Engineer: The target is glycine cleavage system H protein from Bacteroidota: MKYSKEHTWVTIEGDTATVGISHFAQQQLGDIVYVDVESVGTTLAQDAIFGTIEAIKTVSDLFMPIAGEVVAFNEELLQHPEKVNKHPYTEGWIIKIKPTQPQEYDLLLSEEEYNELYAQV

The starting antibody Fv, numbered sequentially along each chain, is: VH: QVQLVQSGAEVKKPGASVKVSCKASGYTFTDHLIHWVRQAPGQGLEWVGWIYPKNGKTWYAQKFRGRVTMTRDTSISTAYMELSRLRSDDTAVYYCARFGGTGAFKDDGLDPWGRGTLVTVSS VL: QAVLTQPPSVSGAPGQRVTISCTGSSSNIGAGEDVHWYQQLPGTAPKLLIYEDNKRPSGVPDRFSGSKSGTSASLAITGLQAEDEADYYCQSFDSSLDEHVFGGGTQLTVL

Predicted complex (target, then binder):
């Protein structure tokens, strides 16, 4: 698992990658009420916006950790957006993508590097 | 230059409604919340609510629920706040302000603010 | 009654240091919510002065600084100048109200 500086995580299995937001990011947002992804079927560059997260406190954009075609959205989040708060790395995944520039993964932050920058005590 | 330009001062009678406009320029209007904040004469700042222009989602302070409606028109980059059943204690300057965060998961505060719209409610 | 409590007024002489407190609770500042500070000069709209507890926007001099500890935040102004005479407001988010909240404001007088 690797992380972008925009707090998205990514894991790659074969030709498919899964993307969500980090535990740090969901803590900063507070209680999430809606996840808006309209990018399924599009190809997006690294750091392009693929959707938005709406919380009671604020709204945040969601950024591509690596370039890829967005092939799925986690539709459980339409009725259970709190899964992003409770289980950000498992049930709270947001999109699946087909990477178009998989070498970008190697330049992302490792878990150790990310936690040194953003981990809470 | 990021700017928020508000509509002019209004005088209303108790029981009427007022609709204040806030036209944005110099940034992507749909990417930032617009907050509304009021200030009665000689008083402090009071948060009214926010609107997310991309989809029209709103959140209002409990004090104003049932009387306030926030809307936007994305074709002209303009946010609106309508307050109904006006009372004399609604006399205030009404500000719009942009939520400044463009990075994910940051609360960058309110920047910039409009100049404010004075709403006077008198009989 | 403001959710965040500020002193109604503070004063200082040119060149001195003043601080303005912002006292909250466990449902806002004490929960780790960010604190922002605004300066309102007479007859003008508020202006963002400090964001995310201690960060300065471009154009705000470094004699303005912010800090946060426990349930309280503080704005410090060093090298006090006549143009600093203004009202100052803190802002945070309160999770028990689910609202953004402002302090009651502090009038700074430069003597």
């Amino acid at each position: 698992m690797k992380y972008s500086k925009e707090h998205t995580w990514v894991t790659i299995e074969g030709d498919t990658a899964t993307v969500g937001i980090s535990h740090f990011a969901q803590q900063q947002l507070g209680d999430i009420v809606y996840v808006d992804v309209e990018s399924v079927g599009t190809t997006l560059a690294q750091d392009a916006i693929f959707g938005t997260i709406e919380a009671i406190k604020t709204v945040s954009d969601l950024f591509m950790p690596i370039a890829g075609e967005v092939v799925a959205f986690n539709e459980e989040l339409l009725q259970h957006p709190e899964k992003v708060n409770k289980h950000p790395y498992t049930e709270g995944w947001i999109i699946k993508i087909k990477p178009t520039q998989p070498q970008e993964y190697d330049l992302l932050l490792s878990e150790e590097e990310y936690n040194e920058l953003y981990a809470q005590v | 230059q990021v700017q928020l330009v508000q509509s002019g001062a209004e005088v209303k009678k108790p029981g009427a409604s007022v609709k204040v406009s806030c036209k944005a320029s110099g940034y992507t209007f749909t990417d930032h919340l617009i907050h509304w904040v009021r200030q009665a004469p000689g008083q402090g700042l009071e948060w009214v609510g926010w609107i997310y222009p991309k989809n029209g989602k709103t959140w209002y302070a409990q004090k104003f629920r049932g009387r306030v409606t926030m809307t936007r028109d994305t074709s002209i980059s303009t946010a609106y706040m309508e307050l109904s059943r006006l009372r004399s204690d609604d006399t205030a300057v009404y500000y719009c302000a942009r939520f400044g965060g463009t990075g994910a998961f940051k609360d960058d505060g309110l920047d910039p603010w409009g100049r404010g719209t004075l709403v006077t409610v008198s009989s | 009654q403001a959710v965040l409590t500020q002193p109604p007024s503070v004063s200082g002489a040119p060149g001195q240091r003043v601080t303005i407190s912002c006292t909250g609770s466990s449902s806002n500042i004490g929960a780790g919510e960010d604190v922002h500070w605004y300066q309102q000069l007479p007859g003008t709209a508020p202006k963002l002065l400090i964001y995310e507890d201690n960060k300065r926007p471009s154009g705000v001099p470094d004699r303005f600084s912010g800090s946060k500890s426990g349930t309280s935040a503080s704005l410090a102004i060093t090298g006090l100048q006549a143009e600093d005479e203004a009202d100052y407001y803190c802002q945070s988010f309160d999770s028990s109200l689910d609202e953004h909240v402002f302090g009651g404001g502090t009038q700074l007088t430069v003597l």

Analyst: All structures and binding effects here are computed, not measured.

Engineer: What does VH K57N/W59F/F105L do?

Analyst: It is predicted to be helpful and becomes the reference. VH Asn57 hydrogen-bonds to target Glu54, which lysine only grazed, and VH Phe59 keeps target Ile56 while adding Val33. In CDR-H3, Leu105 trades packing against target Ile21 and Ser60 for the helical Phe24 and Gln28. No single substitution can take the credit.

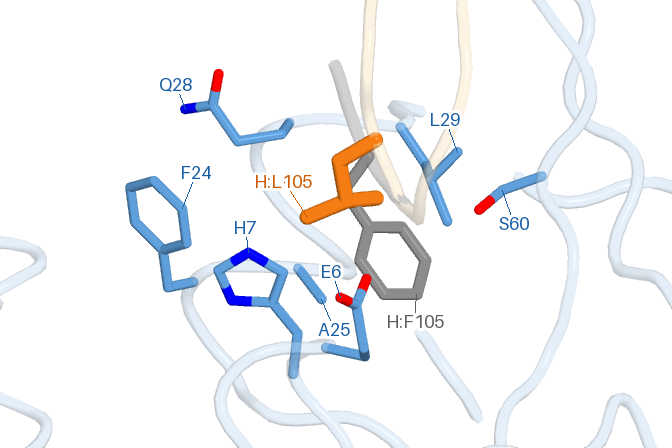
VH F105L (old side chain gray, new orange) is shown with target His7, Phe24 and Gln28 (blue). Dashes in these pictures mark polar contacts in a single prediction; the text counts only contacts that most of the models share.

Engineer: And VH N55Y/N57D/L105Y?

Analyst: This variant is expected to hurt badly. VH Tyr55 bonds to target Asp36 and Thr52 instead of Glu54, while VH Asp57 replaces another Glu54 bond with a like charge, probably causing repulsion. VH Tyr105 returns to the starting phenylalanine's contacts.

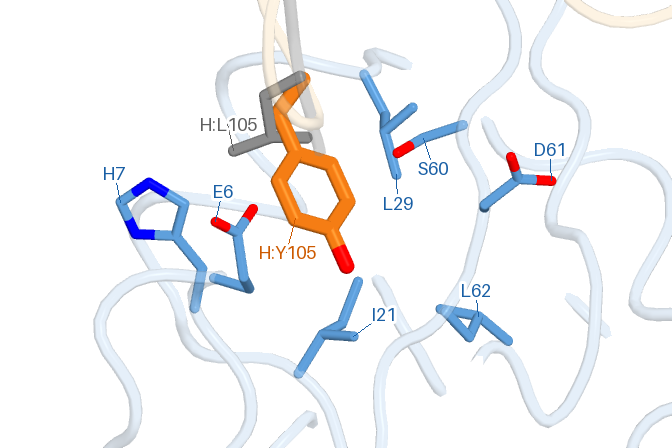
VH L105Y is shown with target His7, Ile21 and Leu29.

Engineer: What about VH K106P with VL D98K?

Analyst: The pair is expected to help, and both substitutions enter the reference. In CDR-L3, Lys98 still rests against target Ile56 and adds a salt bridge to Asp31, plausibly a better charge match. VH Pro106 brushes target Thr58 and Val59, where lysine had no lasting contact.

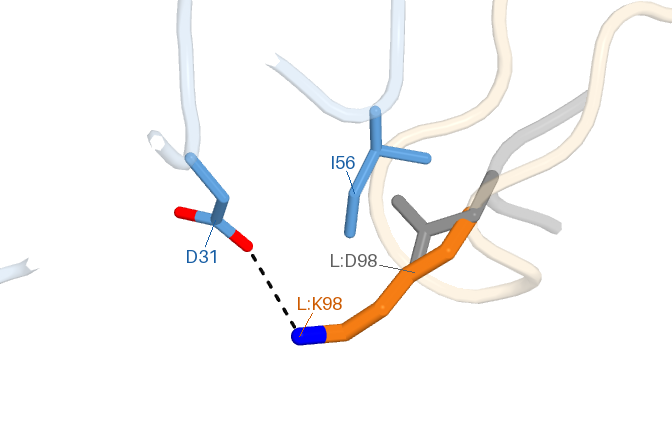
VL D98K appears with target Asp31 and Ile56.

Engineer: How does VH N55S/P106S with VL S95N fare?

Analyst: It is predicted to be harmful. VH Ser55 keeps the bond to target Glu54, but VH Ser106 loses proline's light contacts, and VL position 95 remains unengaged. Hydrogen bonds from VH Trp50 to target Ile56 and VH Gly103 to target Asp61 disappear, perhaps because proline was steadying CDR-H3.

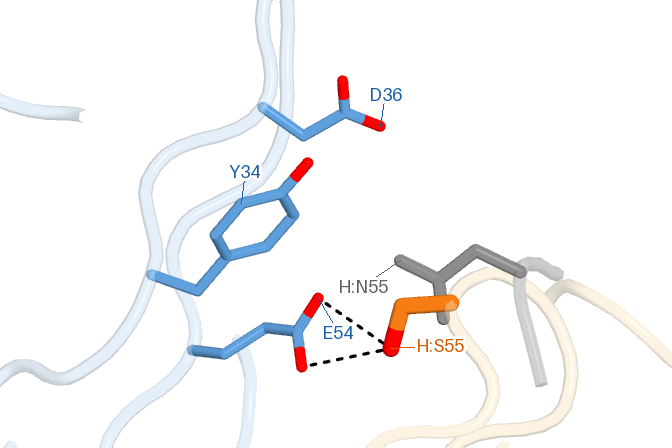
VH N55S is drawn with target Tyr34, Asp36 and Glu54.

Engineer: What about VH N57R with VL K98F?

Analyst: Together they are expected to hurt. VH Arg57 swaps a hydrogen bond for a salt bridge with target Glu54 and reaches Tyr34. VL Phe98 retains target Ile56 but cannot pair with Asp31, a loss that may outweigh those gains.

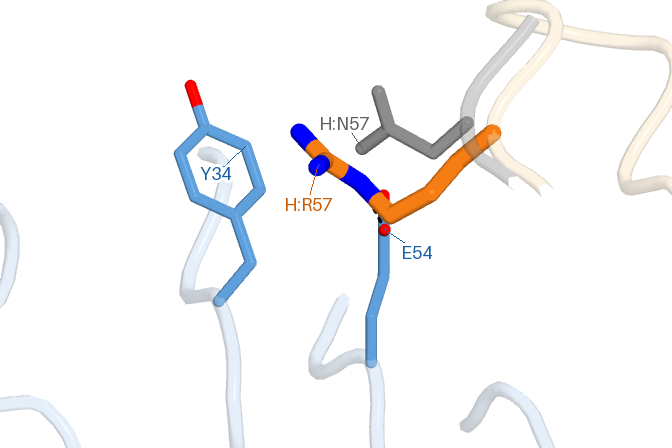
VH N57R appears with target Tyr34 and Glu54.

Engineer: And VH F99S/P106F?

Analyst: That is predicted to be harmful. VH Ser99 gives up a faint contact with target Thr58. VH Phe106 reaches the target patch around His7 and Phe24 already used by VH Leu105. Crowding may shift the loop, since VH Ala104 leaves target Glu6 and Phe63, and VH Gly103 loses a bond to target Asp61.

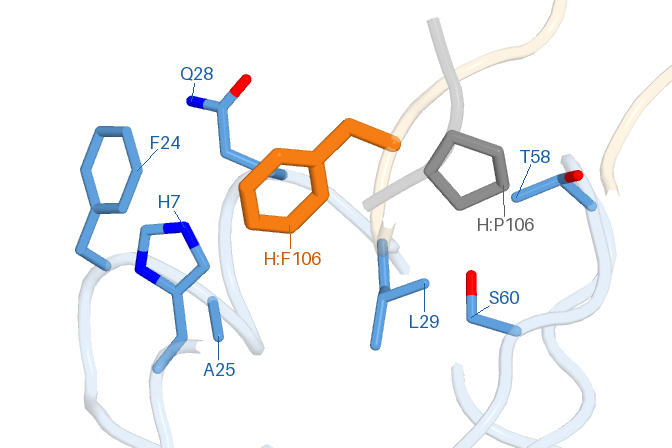
VH P106F is shown with target His7, Phe24 and Leu29.

Engineer: What happens with VH L105V and VL F93S?

Analyst: They are expected to hurt considerably. The shorter VH Val105 misses target Leu29, while VL Ser93 loses target Ile56 and only skims Lys57. New salt bridges elsewhere apparently cannot replace that hydrophobic packing.

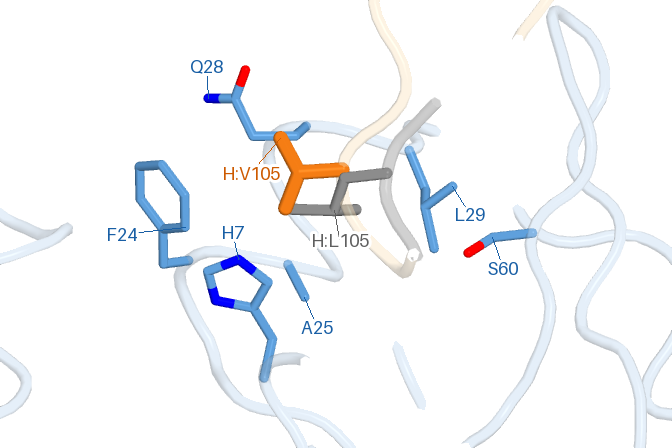
VH L105V is drawn with target His7, Phe24 and Leu29.

Engineer: How about VH L33A/N55S?

Analyst: It is predicted to be harmless but no improvement, so the reference stays. In CDR-H1, Ala33 loses leucine's contacts with target Thr58 and Val59, though VH Trp50 picks up Val59 and may compensate. VH Ser55 bonds to target Glu54 as asparagine does.

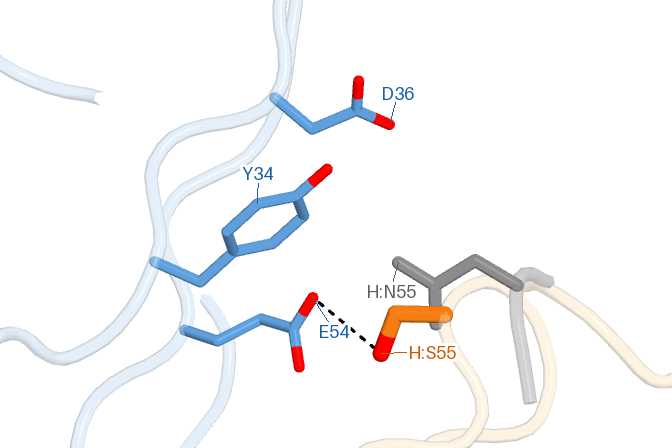
VH N55S appears with target Tyr34, Asp36 and Glu54.

Engineer: And VH N55S/A104F with VL E99A?

Analyst: This combination is predicted to be very harmful. VH Phe104 abandons target Glu6 and Phe63 for the region around His7, Ile21 and Ala25, and VH Leu105 loses target Ala25, suggesting competition for space. VH Ser55 keeps its bond, and VL position 99 has no stable contact either way.

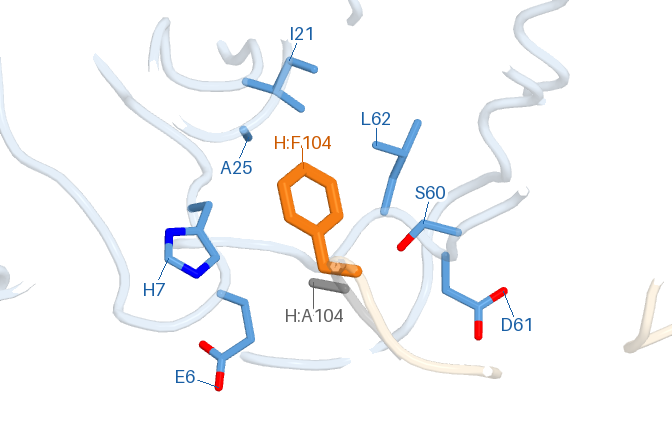
VH A104F is shown with target His7, Ile21 and Ala25.

Engineer: What if VH A104F comes with VL K98G?

Analyst: That is expected to hurt too. VH Phe104 again moves toward target His7 and Ala25, and VH Leu105 loses both, along with Phe24. VL Gly98 also forfeits the bridge to target Asp31 and most contact with Ile56, so phenylalanine cannot be blamed alone.

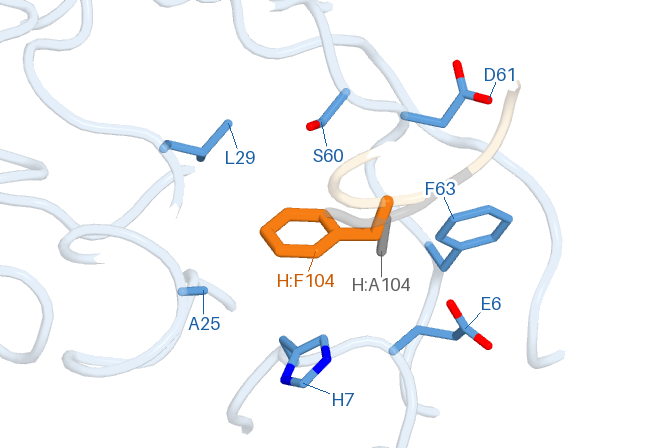
VH A104F is drawn with target His7, Ala25 and Leu29.

Engineer: What does VH F59P with VL F93L do?

Analyst: The pair is predicted to be strongly harmful. Both positions lose target Ile56, and VL His100 loses its bond to the backbone of target Lys57, although VL Leu93 still touches that lysine. The aromatic rings probably hold this target loop in place.

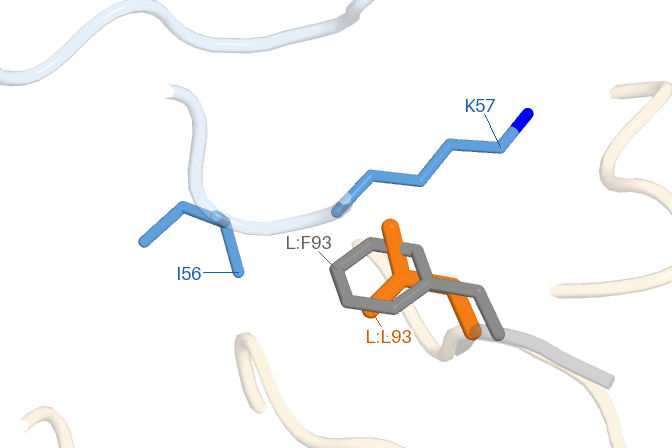
VL F93L appears with target Ile56 and Lys57.

Engineer: And VH Y52F/L105Q?

Analyst: It is expected to hurt greatly. VH Phe52 preserves tyrosine's packing against target Glu54 and Val59, but VH Gln105 loses all of leucine's contacts, and VH Gly103 drops a bond to target Asp61. A polar amide likely suits leucine's largely hydrophobic site poorly.

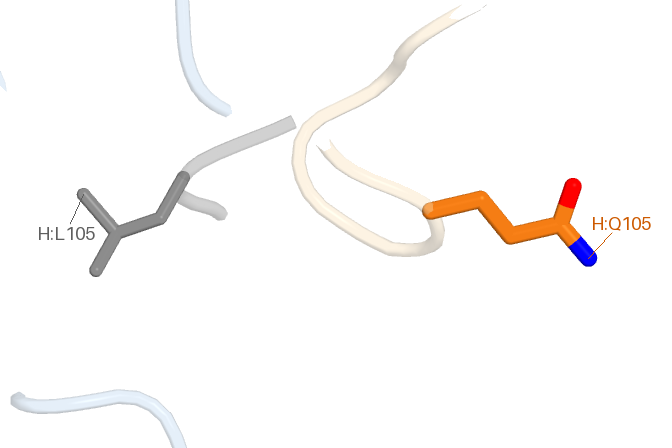
VH L105Q is shown with the old binder laid onto the new pose and no target residues drawn.

Engineer: How does VH N55S/F59W fare?

Analyst: It is predicted to be helpful and becomes the reference. VH Ser55 maintains the bond to target Glu54. VH Trp59, the starting residue restored, lies against target Ile56 as phenylalanine did, and VH Trp50 now packs there too. A snugger enclosure may contribute, but the substituted residues' own contacts do not explain the gain.

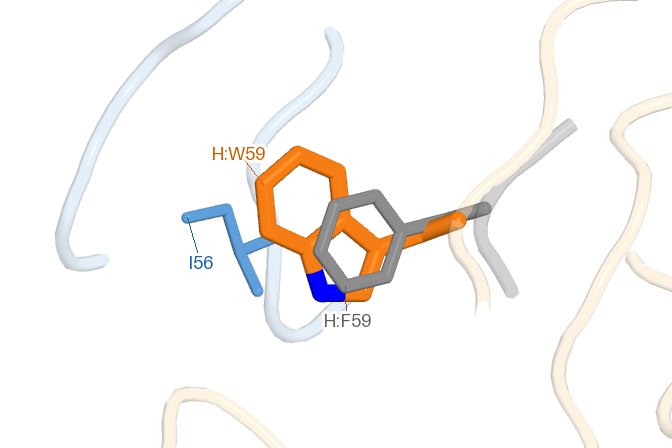
VH F59W is drawn with target Ile56.

Engineer: What about VH W59Y/G103R?

Analyst: This variant is expected to hurt severely. VH Tyr59 still contacts target Ile56, but VH Arg103 loses glycine's backbone hydrogen bonds to target Asp61 and merely grazes that strand. Having no side chain may be what lets glycine approach closely.

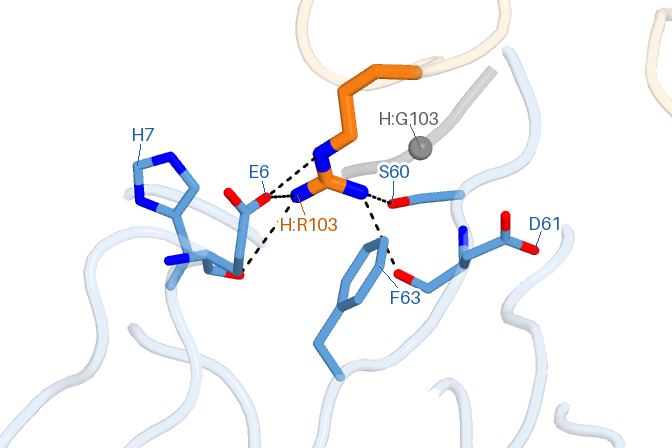
VH G103R appears with target Ser60, Asp61 and Phe63.

Engineer: And VH Y52R/F99Y?

Analyst: Those substitutions are predicted to be harmful together. VH Arg52 keeps the old packing and adds salt bridges to target Asp36 and Glu54, plus a hydrogen bond to Thr52. VH Tyr99 turns a faint contact with target Thr58 into a hydrogen bond. These gains leave the outcome unexplained.

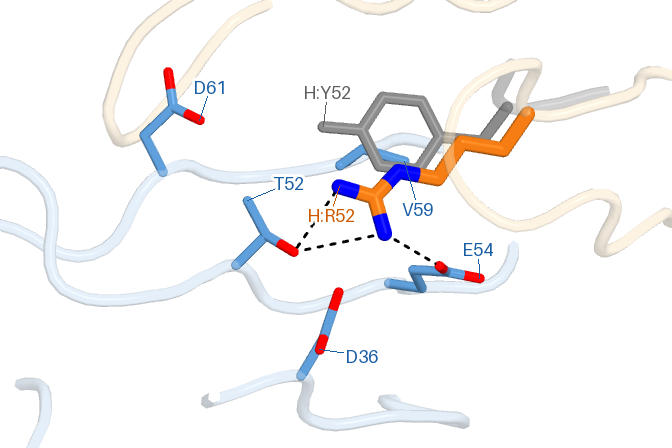
VH Y52R is shown with target Asp36, Thr52 and Glu54.

Engineer: Which design is best overall?

Analyst: The one carrying VH N55S/K57N/F105L/K106P and VL D98K is predicted to be far better than the start, with a confidently modelled interface: VH: QVQLVQSGAEVKKPGASVKVSCKASGYTFTDHLIHWVRQAPGQGLEWVGWIYPKSGNTWYAQKFRGRVTMTRDTSISTAYMELSRLRSDDTAVYYCARFGGTGALPDDGLDPWGRGTLVTVSS VL: QAVLTQPPSVSGAPGQRVTISCTGSSSNIGAGEDVHWYQQLPGTAPKLLIYEDNKRPSGVPDRFSGSKSGTSASLAITGLQAEDEADYYCQSFDSSLKEHVFGGGTQLTVL

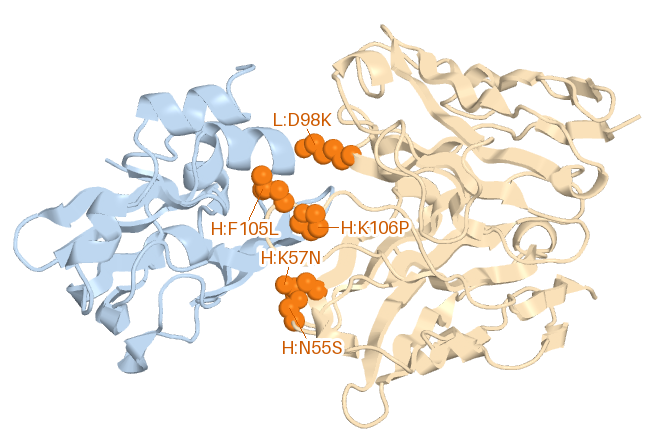
The whole complex shows the target in pale blue and the binder in pale orange, with side chains that differ from the start as orange spheres.

Engineer: What does this target want from a binder?

Analyst: The predictions favor a compact CDR-H3: Gly103 bonding to target Asp61, a small Ala104 against target Glu6 and Phe63, an aliphatic Leu105 against target His7 and the Phe24 helix, and Pro106 alongside. They favor aromatics around target Ile56, supplied by VH Trp50, VH Trp59 and VL Phe93, and neutral hydrogen-bond donors at VH 55 and 57 for target Glu54. VL Lys98 and Glu33 complement the charges of target Asp31 and Lys57, respectively.

Because the substitutions come in groups, individual preferences remain inferences. The predictions disfavor variants with bulk at VH 103, 104 or 106, a shorter or polar residue at VH 105, an acid facing target Glu54, or loss of the rings around target Ile56 or the bridge to Asp31.